Client: The target is an HPt domain-containing protein from Pseudomonadota.

Target sequence: MPTTPPPPPINRHWVLEQIGDDEDLLREIAAVFMLDSPDLRQRLADCLSSGDAAALHATAHCAKSAVGNFGSPLAVAAAVALEEAAKTGDTAALPALTTQLCSALLSVEEALQREVLNP

Starting minibinder: PTRAERLVAQINKLIAQAKRLNRGSPDVTRALADIEERMKEAGKLSIEALIQIIMQLLQIIRNLQ

Here is the predicted structure of the unmutated complex.
């Protein structure tokens, strides 16, 4: 059994604190993310396969912004890592970092569905 | 108050918070000024546009913390 659990994919308390405990607004923000995130994951995969590092950098930056709204430290860290690797031309790291970000986006989607949209 | 009025009120609170956290970043200052300009015509903004502004402000605030 691990001594500390990993941080959760979203921080519901943090988000609500920022928006004055407005539960309806949280659901609206989550719904927007649920529409956008699958397209982000597809764009990340496409950019990686085409070798377009500049597009990968731009898409990672968009993903960073999108997940940051939910207090998502693992997803933000994954987006920052990919953004930096694409910026500095660390092409050997790009496949693993892209997979990591796509997985983190899925985790945020699942957490939002479970904790916000269908609690 | 109407849903739009509640969203506008929340936006104004978040703008104030972002200004308090900003330590002179010109990018943040410009982004906030652009948002404030859009808010002068808030009555013309759709609910979706107001939510997008809130999401932008939340991201700005997180980056300042």
């Amino acid at each position: 059994m691990p001594t500390t659990p990993p941080p959760p994919p979203i921080n519901r308390h943090w988000v609500l604190e920022q928006i004055g405990d407005d539960e309806d607004l949280l659901r609206e923000i989550a719904a927007v993310f649920m529409l956008d995130s699958p397209d982000l994951r597809q764009r990340l995969a496409d950019c990686l396969s085409s070798g377009d590092a500049a597009a990968l950098h731009a898409t990672a930056h968009c993903a960073k912004s999108a997940v940051g709204n939910f207090g998502s430290p693992l997803a933000v860290a994954a987006a920052v890592a990919l953004e930096e690797a694409a910026k500095t031309g660390d092409t050997a790291a790009l496949p693993a970092l892209t997979t990591q970000l796509c997985s983190a986006l899925l985790s945020v989607e699942e957490a939002l569905q479970r904790e916000v949209l269908n609690p | 108050p109407t849903r739009a009025e509640r969203l506008v009120a929340q936006i104004n609170k978040l703008i104030a918070q972002a200004k308090r956290l900003n330590r002179g970043s010109p990018d943040v200052t410009r982004a906030l000024a652009d948002i404030e300009e859009r808010m002068k015509e808030a009555g013309k903004l759709s609910i979706e546009a107001l939510i997008q502004i809130i999401m932008q402000l939340l991201q700005i605030i997180r980056n300042l913390q």

Consultant: Every structure and change in binding I describe is predicted by computation, not measured.

Client: In the first step, what happens to binding with Q to M at position 10 of the binder?

Consultant: It is predicted to stay put. Binder Q10, in helix 1, rests against target I19. Methionine keeps that contact and also reaches target L25, while binder I51 picks up target I29 and V32. The added contacts bring no clear benefit, so the starting design stays.

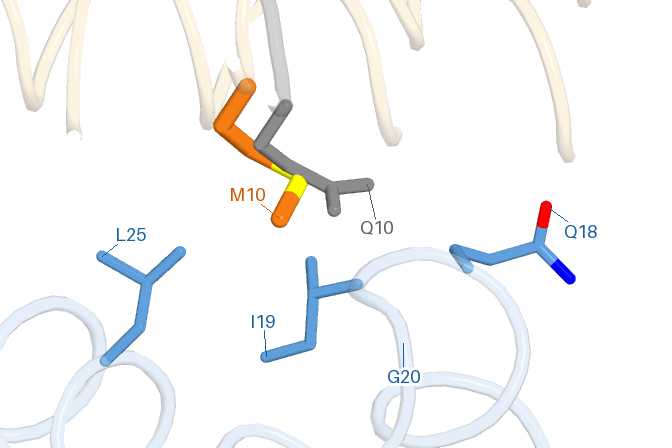
Q to M at position 10 near target Q18, I19, G20 and L25, with the old side chain gray, the new one orange and target residues blue. These views use one predicted model apiece and draw its polar contacts as dashes; the text follows the consensus of the predictions, so the two can differ.

Client: What is the net effect of Q to E at position 17?

Consultant: No net effect is predicted. Binder Q17, in helix 1, only grazes target Q18, and glutamate has no lasting contact. Elsewhere, binder I51 gains target I29 and V32, and the backbone of binder M55 hydrogen-bonds to target N69, without changing the outcome. The edit is not kept.

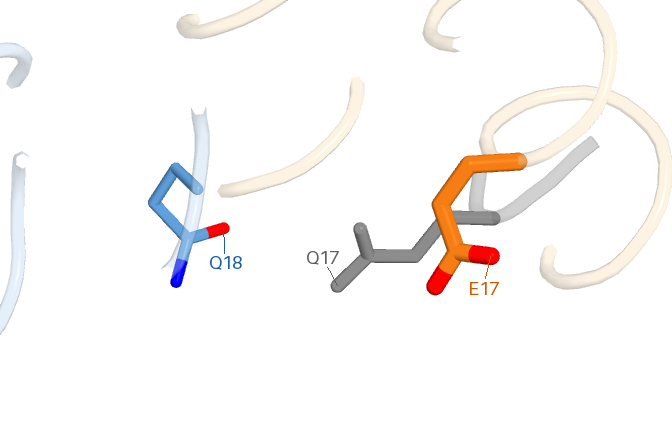
Q to E at position 17, with target Q18.

Client: What should I expect from R to V at position 3?

Consultant: Expect impaired binding relative to the start. Binder R3, in helix 1, lies against target E28 and forms a salt bridge with it. Valine cannot pair with that acid, which may explain the loss, but the variant's placement is too uncertain to describe its contacts. R3 stays.

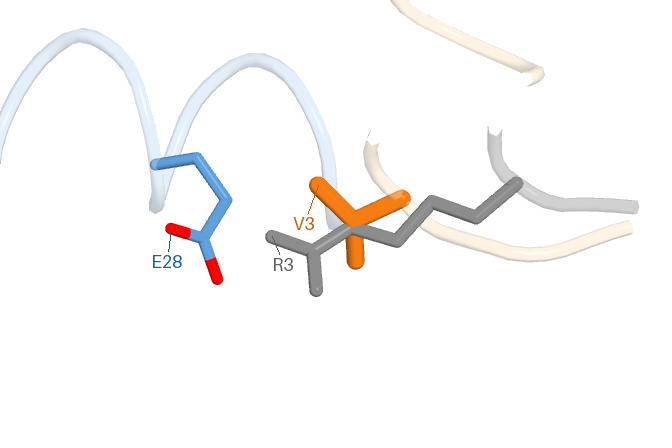
R to V at position 3, with target E28.

Client: What happens with Q to R at position 52?

Consultant: Predicted binding goes up sharply. Binder Q52, in helix 3, only brushes target V32, whereas arginine settles against it and forms a salt bridge with target D36. Binder I51 gains target I29 and V32, and binder R62 hydrogen-bonds to the backbone of target G68, although binder Q10 leaves target I19. The new charge pair probably drives the gain. This becomes the best design so far.

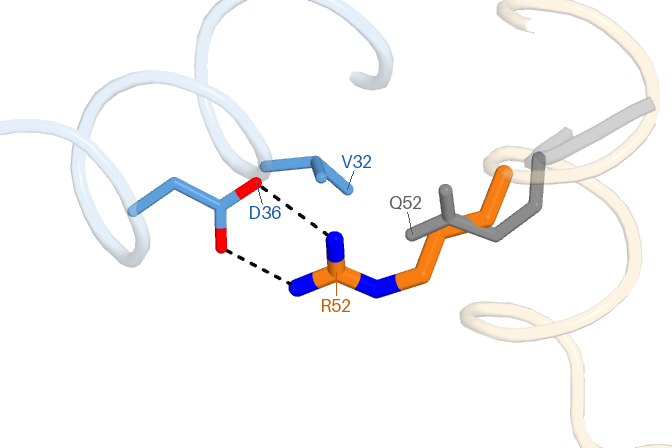
Q to R at position 52, with target V32 and D36.

Client: On that design, what is the net effect of R to E at position 62?

Consultant: A net loss in predicted binding. Binder R62, in helix 3, touches target W14 and G68 and hydrogen-bonds to the G68 backbone and N69. Glutamate meets target W14 and G71 without those bonds. Binder Q10 and Q17 gain hydrogen bonds to target Q18, but binder I51 loses target V32. A negative charge may sit poorly near the target's carbonyl oxygens, and R62 stays.

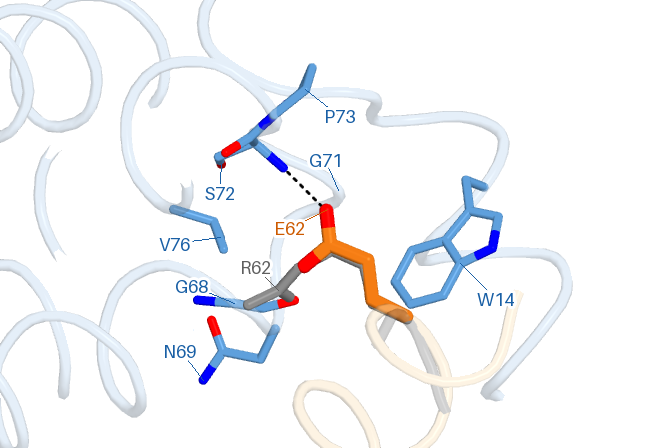
R to E at position 62, with the old binder laid onto the new pose, near target W14, G68, N69 and G71.

Client: How does I to R at position 51 compare with the best design so far?

Consultant: Binding is expected to be severely impaired. Binder I51, in helix 3, nestles against target E28, I29 and V32. Arginine keeps V32 and forms a salt bridge with E28, but gives up I29. Neither that bridge nor new contacts from binder L7, Q10 and L58 seem to make up for a snug hydrophobic fit. I51 stays.

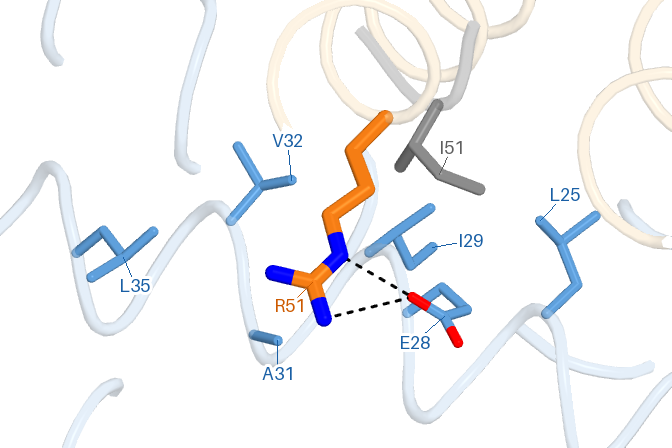
I to R at position 51, with target E28, I29, V32 and their neighbours.

Client: What happens with Q to V at position 10?

Consultant: Predicted binding stays about level. In the best design so far, binder Q10 only skims target L25, and valine does the same. As with methionine, a more hydrophobic side chain seems to offer little at this edge of the interface. Q10 stays.

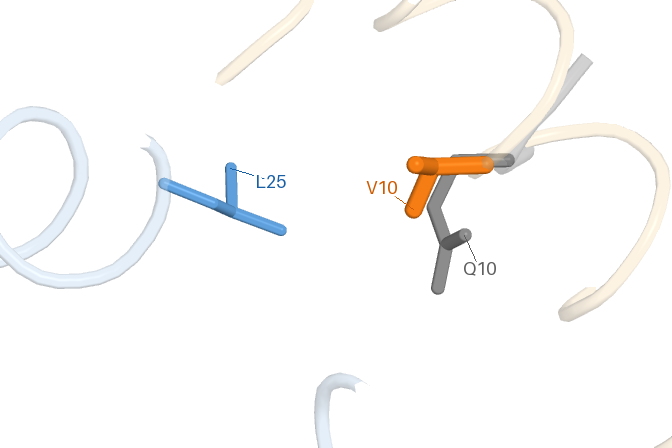
Q to V at position 10, with target L25.

Client: What is the net effect of R to K at position 52?

Consultant: A net loss is predicted. Lysine keeps both the contact with target V32 and the salt bridge with target D36, but binder E48 now lies close to that acid, like charge facing like. This repulsion may contribute, as may the loss of arginine's broader hydrogen-bonding group. R52 stays.

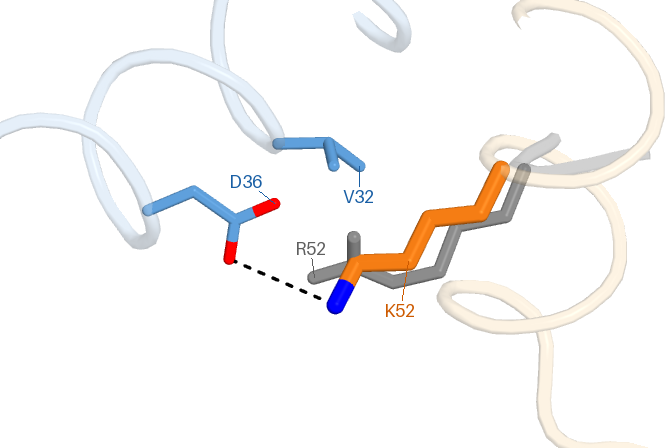
R to K at position 52, with target V32 and D36.

Client: What is the outlook for L to P at position 58?

Consultant: Much weaker predicted binding. Binder L58, in helix 3, sits against target I19, while proline merely grazes target N69. Binder R62 also loses its packing against target G68 and its hydrogen bond to N69. Proline lacks the backbone hydrogen a helix needs, so it probably distorts the helix as well as removing a hydrophobic contact. L58 stays.

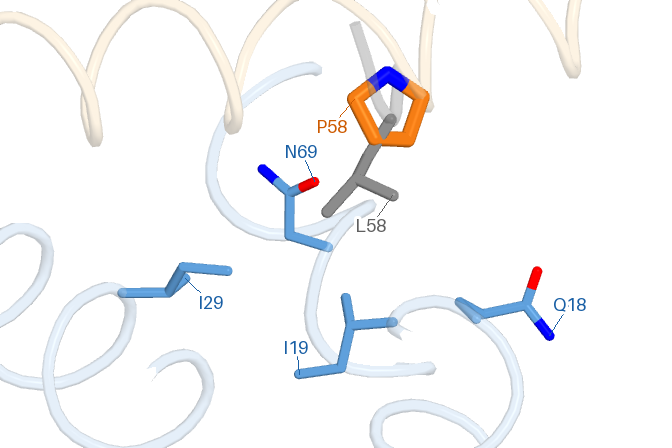
L to P at position 58, with target Q18, I19, I29 and N69.

Client: What happens with M to F at position 55?

Consultant: Predicted binding goes down. Binder M55, in helix 3, lies across target I29 and V32. Phenylalanine meets target A66 and F70 instead, keeping the backbone hydrogen bond to target N69, and binder R62 gains one to the backbone of target S65. Flexible methionine seems to fit a surface that the rigid ring cannot follow. M55 stays.

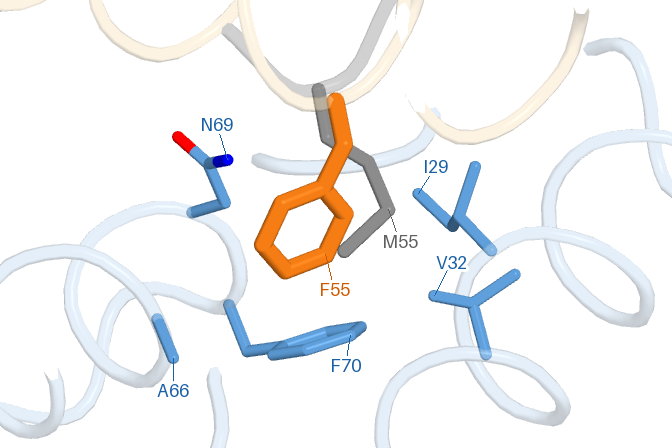
M to F at position 55, with target I29, V32, A66, N69 and F70.

Client: What is the net effect of I to K at position 51?

Consultant: A large predicted loss. Lysine touches target E28 and V32 and forms a salt bridge with E28, but lacks isoleucine's contact with target I29. Binder R62 also loses its hydrogen bond to target N69. Lysine and arginine both suggest that hydrophobic packing matters more here than charge pairing. I51 stays.

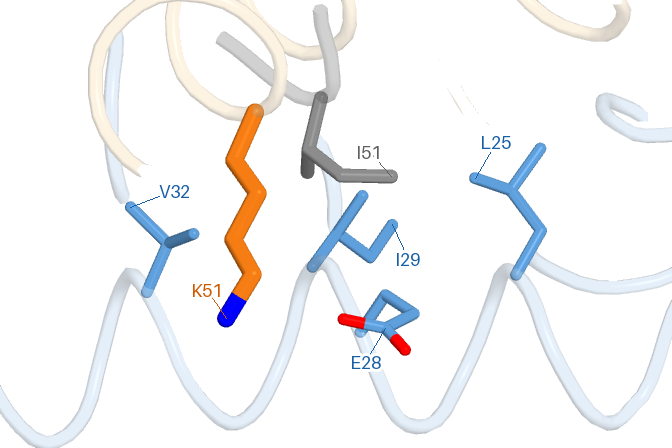
I to K at position 51, with target L25, E28, I29 and V32.

Client: What should I expect from E to A at position 48?

Consultant: Expect impaired binding. Binder E48, in helix 3, has only glancing contact with target V32 and L35, and alanine has none that persists. So small a difference in contacts does not explain the loss. E48 stays.

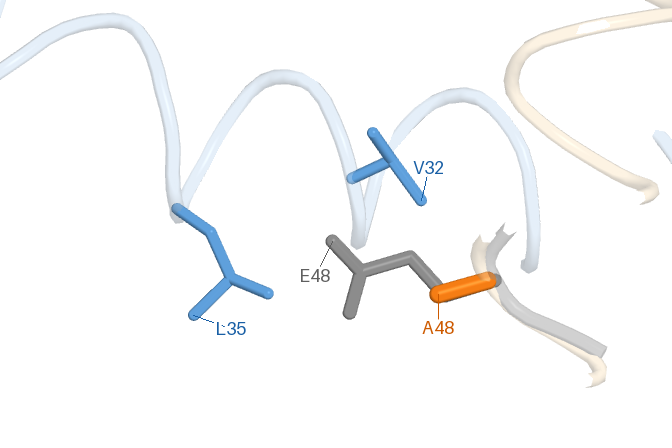
E to A at position 48, with target V32 and L35.

Client: What happens with E to R at position 48?

Consultant: Binding is predicted to go down. Arginine lies against target L35, which glutamate only brushes, but binder R62 loses its hydrogen bond to target N69. Binder E48 might steady binder R52, one helical turn away. That would fit both replacements, though it is only an inference. The edit is dropped.

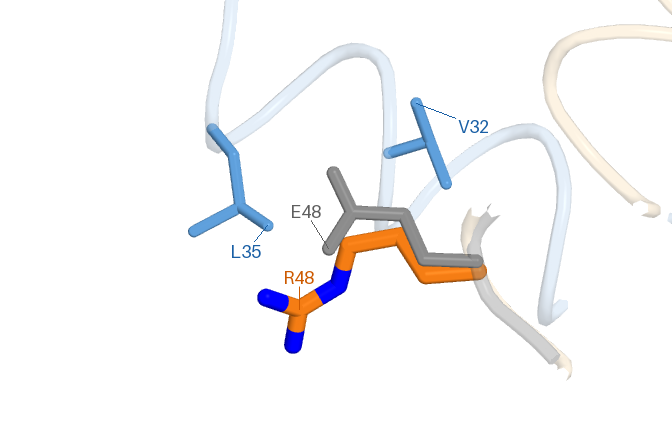
E to R at position 48, with target V32 and L35.

Client: What is the net effect of R to P at position 52?

Consultant: A large net loss in modelled binding. Proline holds no lasting contact, so the packing against target V32 and the salt bridge with target D36 both vanish, and helix 3 may be strained too. A new salt bridge from binder R3 to target D22 does not compensate. R52 stays.

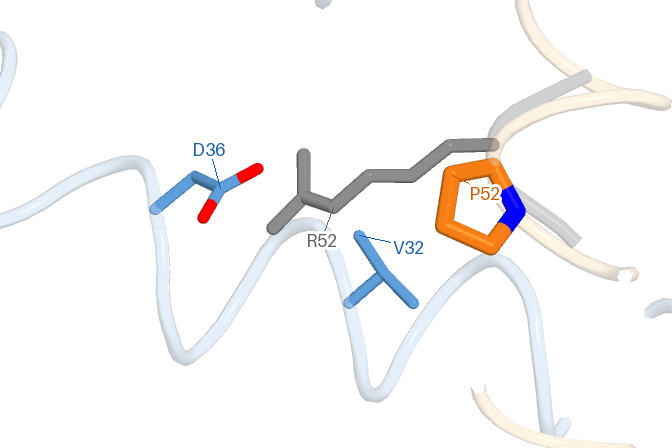
R to P at position 52, with target V32 and D36.

Client: How does Q to L at position 65 compare?

Consultant: Predicted binding is comparable to the best design so far. This is the binder's last residue, in a loop, and neither glutamine nor leucine stays in touch with the target. That probably leaves the hydrophobic side chain nothing to bury against. The edit is not kept.

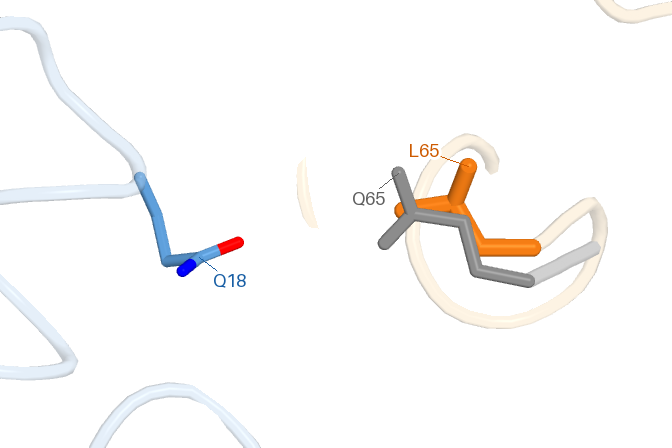
Q to L at position 65, with target Q18.

Client: What happens with Q to D at position 59?

Consultant: Predicted binding goes up. Binder Q59, in helix 3, touches and hydrogen-bonds to target S65, and aspartate does both as well. Binder R3 also gains a salt bridge with target D22. The shorter, charged side chain may accept the serine's hydrogen bond better, but the contacts do not settle the cause. This becomes the best design so far.

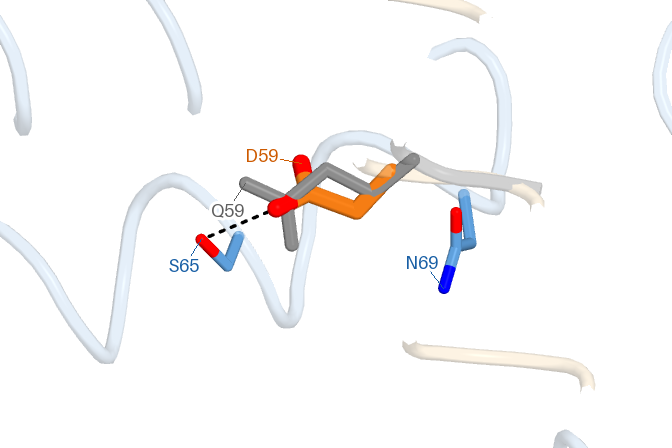
Q to D at position 59, with target S65 and N69.

Client: What is the net effect of L to Y at position 7?

Consultant: No net effect is expected. Binder L7, in helix 1, lightly touches target L25 and E28. Tyrosine presses against both and hydrogen-bonds to E28, but binder R3 loses its salt bridge with target D22. The gain and loss may cancel, and L7 stays.

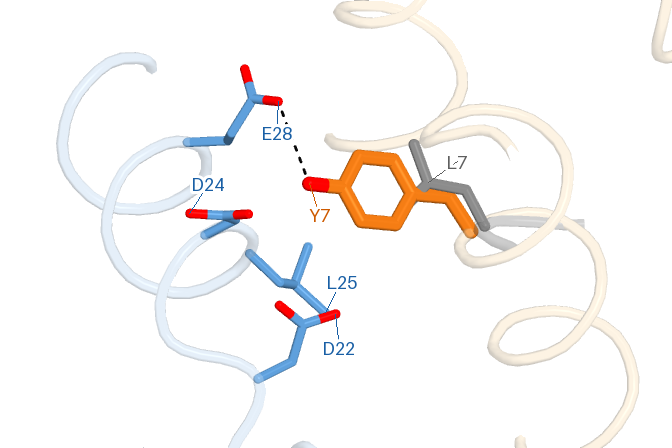
L to Y at position 7, with target D22, D24, L25 and E28.

Client: What should I expect from L to F at position 14?

Consultant: Expect improved binding. Binder L14, in helix 1, has no lasting target contact, while phenylalanine just reaches target Q18 and I19. The larger ring may fill space at the rim or support the binder's own packing, but such light contact is a thin explanation. The edit joins the best design so far.

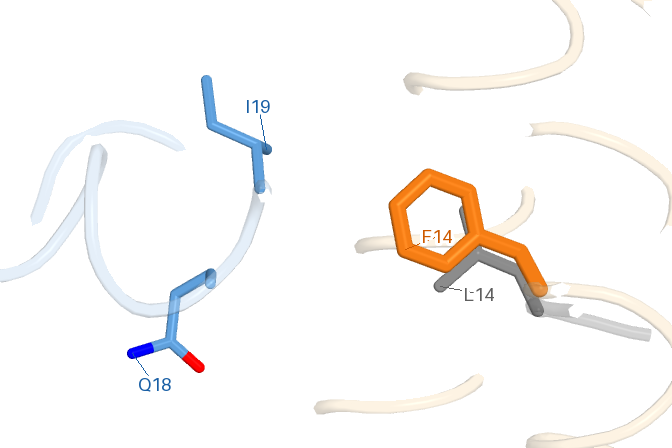
L to F at position 14, with target Q18 and I19.

Client: What happens with R to K at position 62?

Consultant: Binding is predicted to stay put. Lysine still lies against target G68 but lacks arginine's hydrogen bonds to the G68 backbone and target N69. Since glutamate fares worse here, positive charge may matter more than those particular bonds. R62 stays.

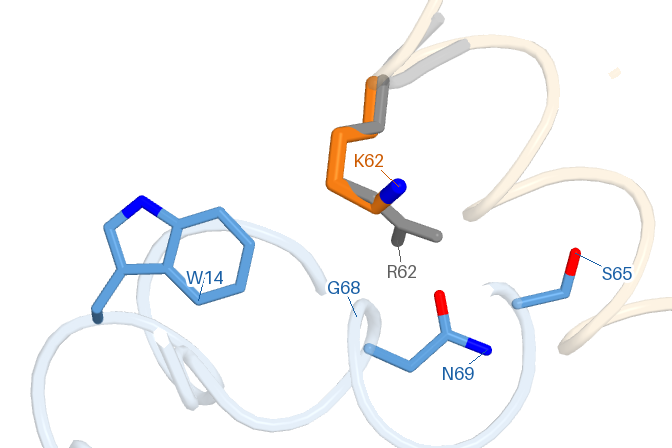
R to K at position 62, with target W14, S65, G68 and N69.

Client: Which design is best overall?

Consultant: The one combining Q to R at position 52, Q to D at position 59 and L to F at position 14. Its predicted binding is far better than the start's, and its interface is modelled with confidence.

Final sequence: PTRAERLVAQINKFIAQAKRLNRGSPDVTRALADIEERMKEAGKLSIEALIRIIMQLLDIIRNLQ

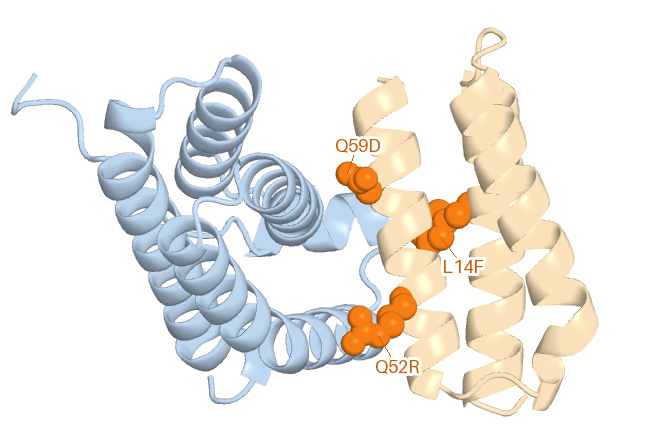
The whole final complex, with the target pale blue, the binder pale orange and side chains that differ from the start as orange spheres.

Client: What does this target want from a binder?

Consultant: The predictions favor an unbroken helix 3 with a hydrophobic face. Binder I51 and M55 cover target I29 and V32, binder I54 meets target L25, and binder L58 meets target I19.

Around that face, they favor arginine opposite the target's acids: binder R52 for target D36, and binder R3 for target D22 and E28. They also favor aspartate at binder position 59 beside target S65, and arginine or lysine at 62 beside target G68. Phenylalanine at 14 and glutamate at 48 are preferred for less clear reasons, while the edits at 7, 10, 17 and 65 make little difference.

They disfavor proline at binder position 52 or 58, an aromatic ring like phenylalanine at 55, an acid at 62, valine at 3 and even lysine at 52. They also strongly disfavor a positive charge at 51, where a salt bridge comes at the cost of hydrophobic packing.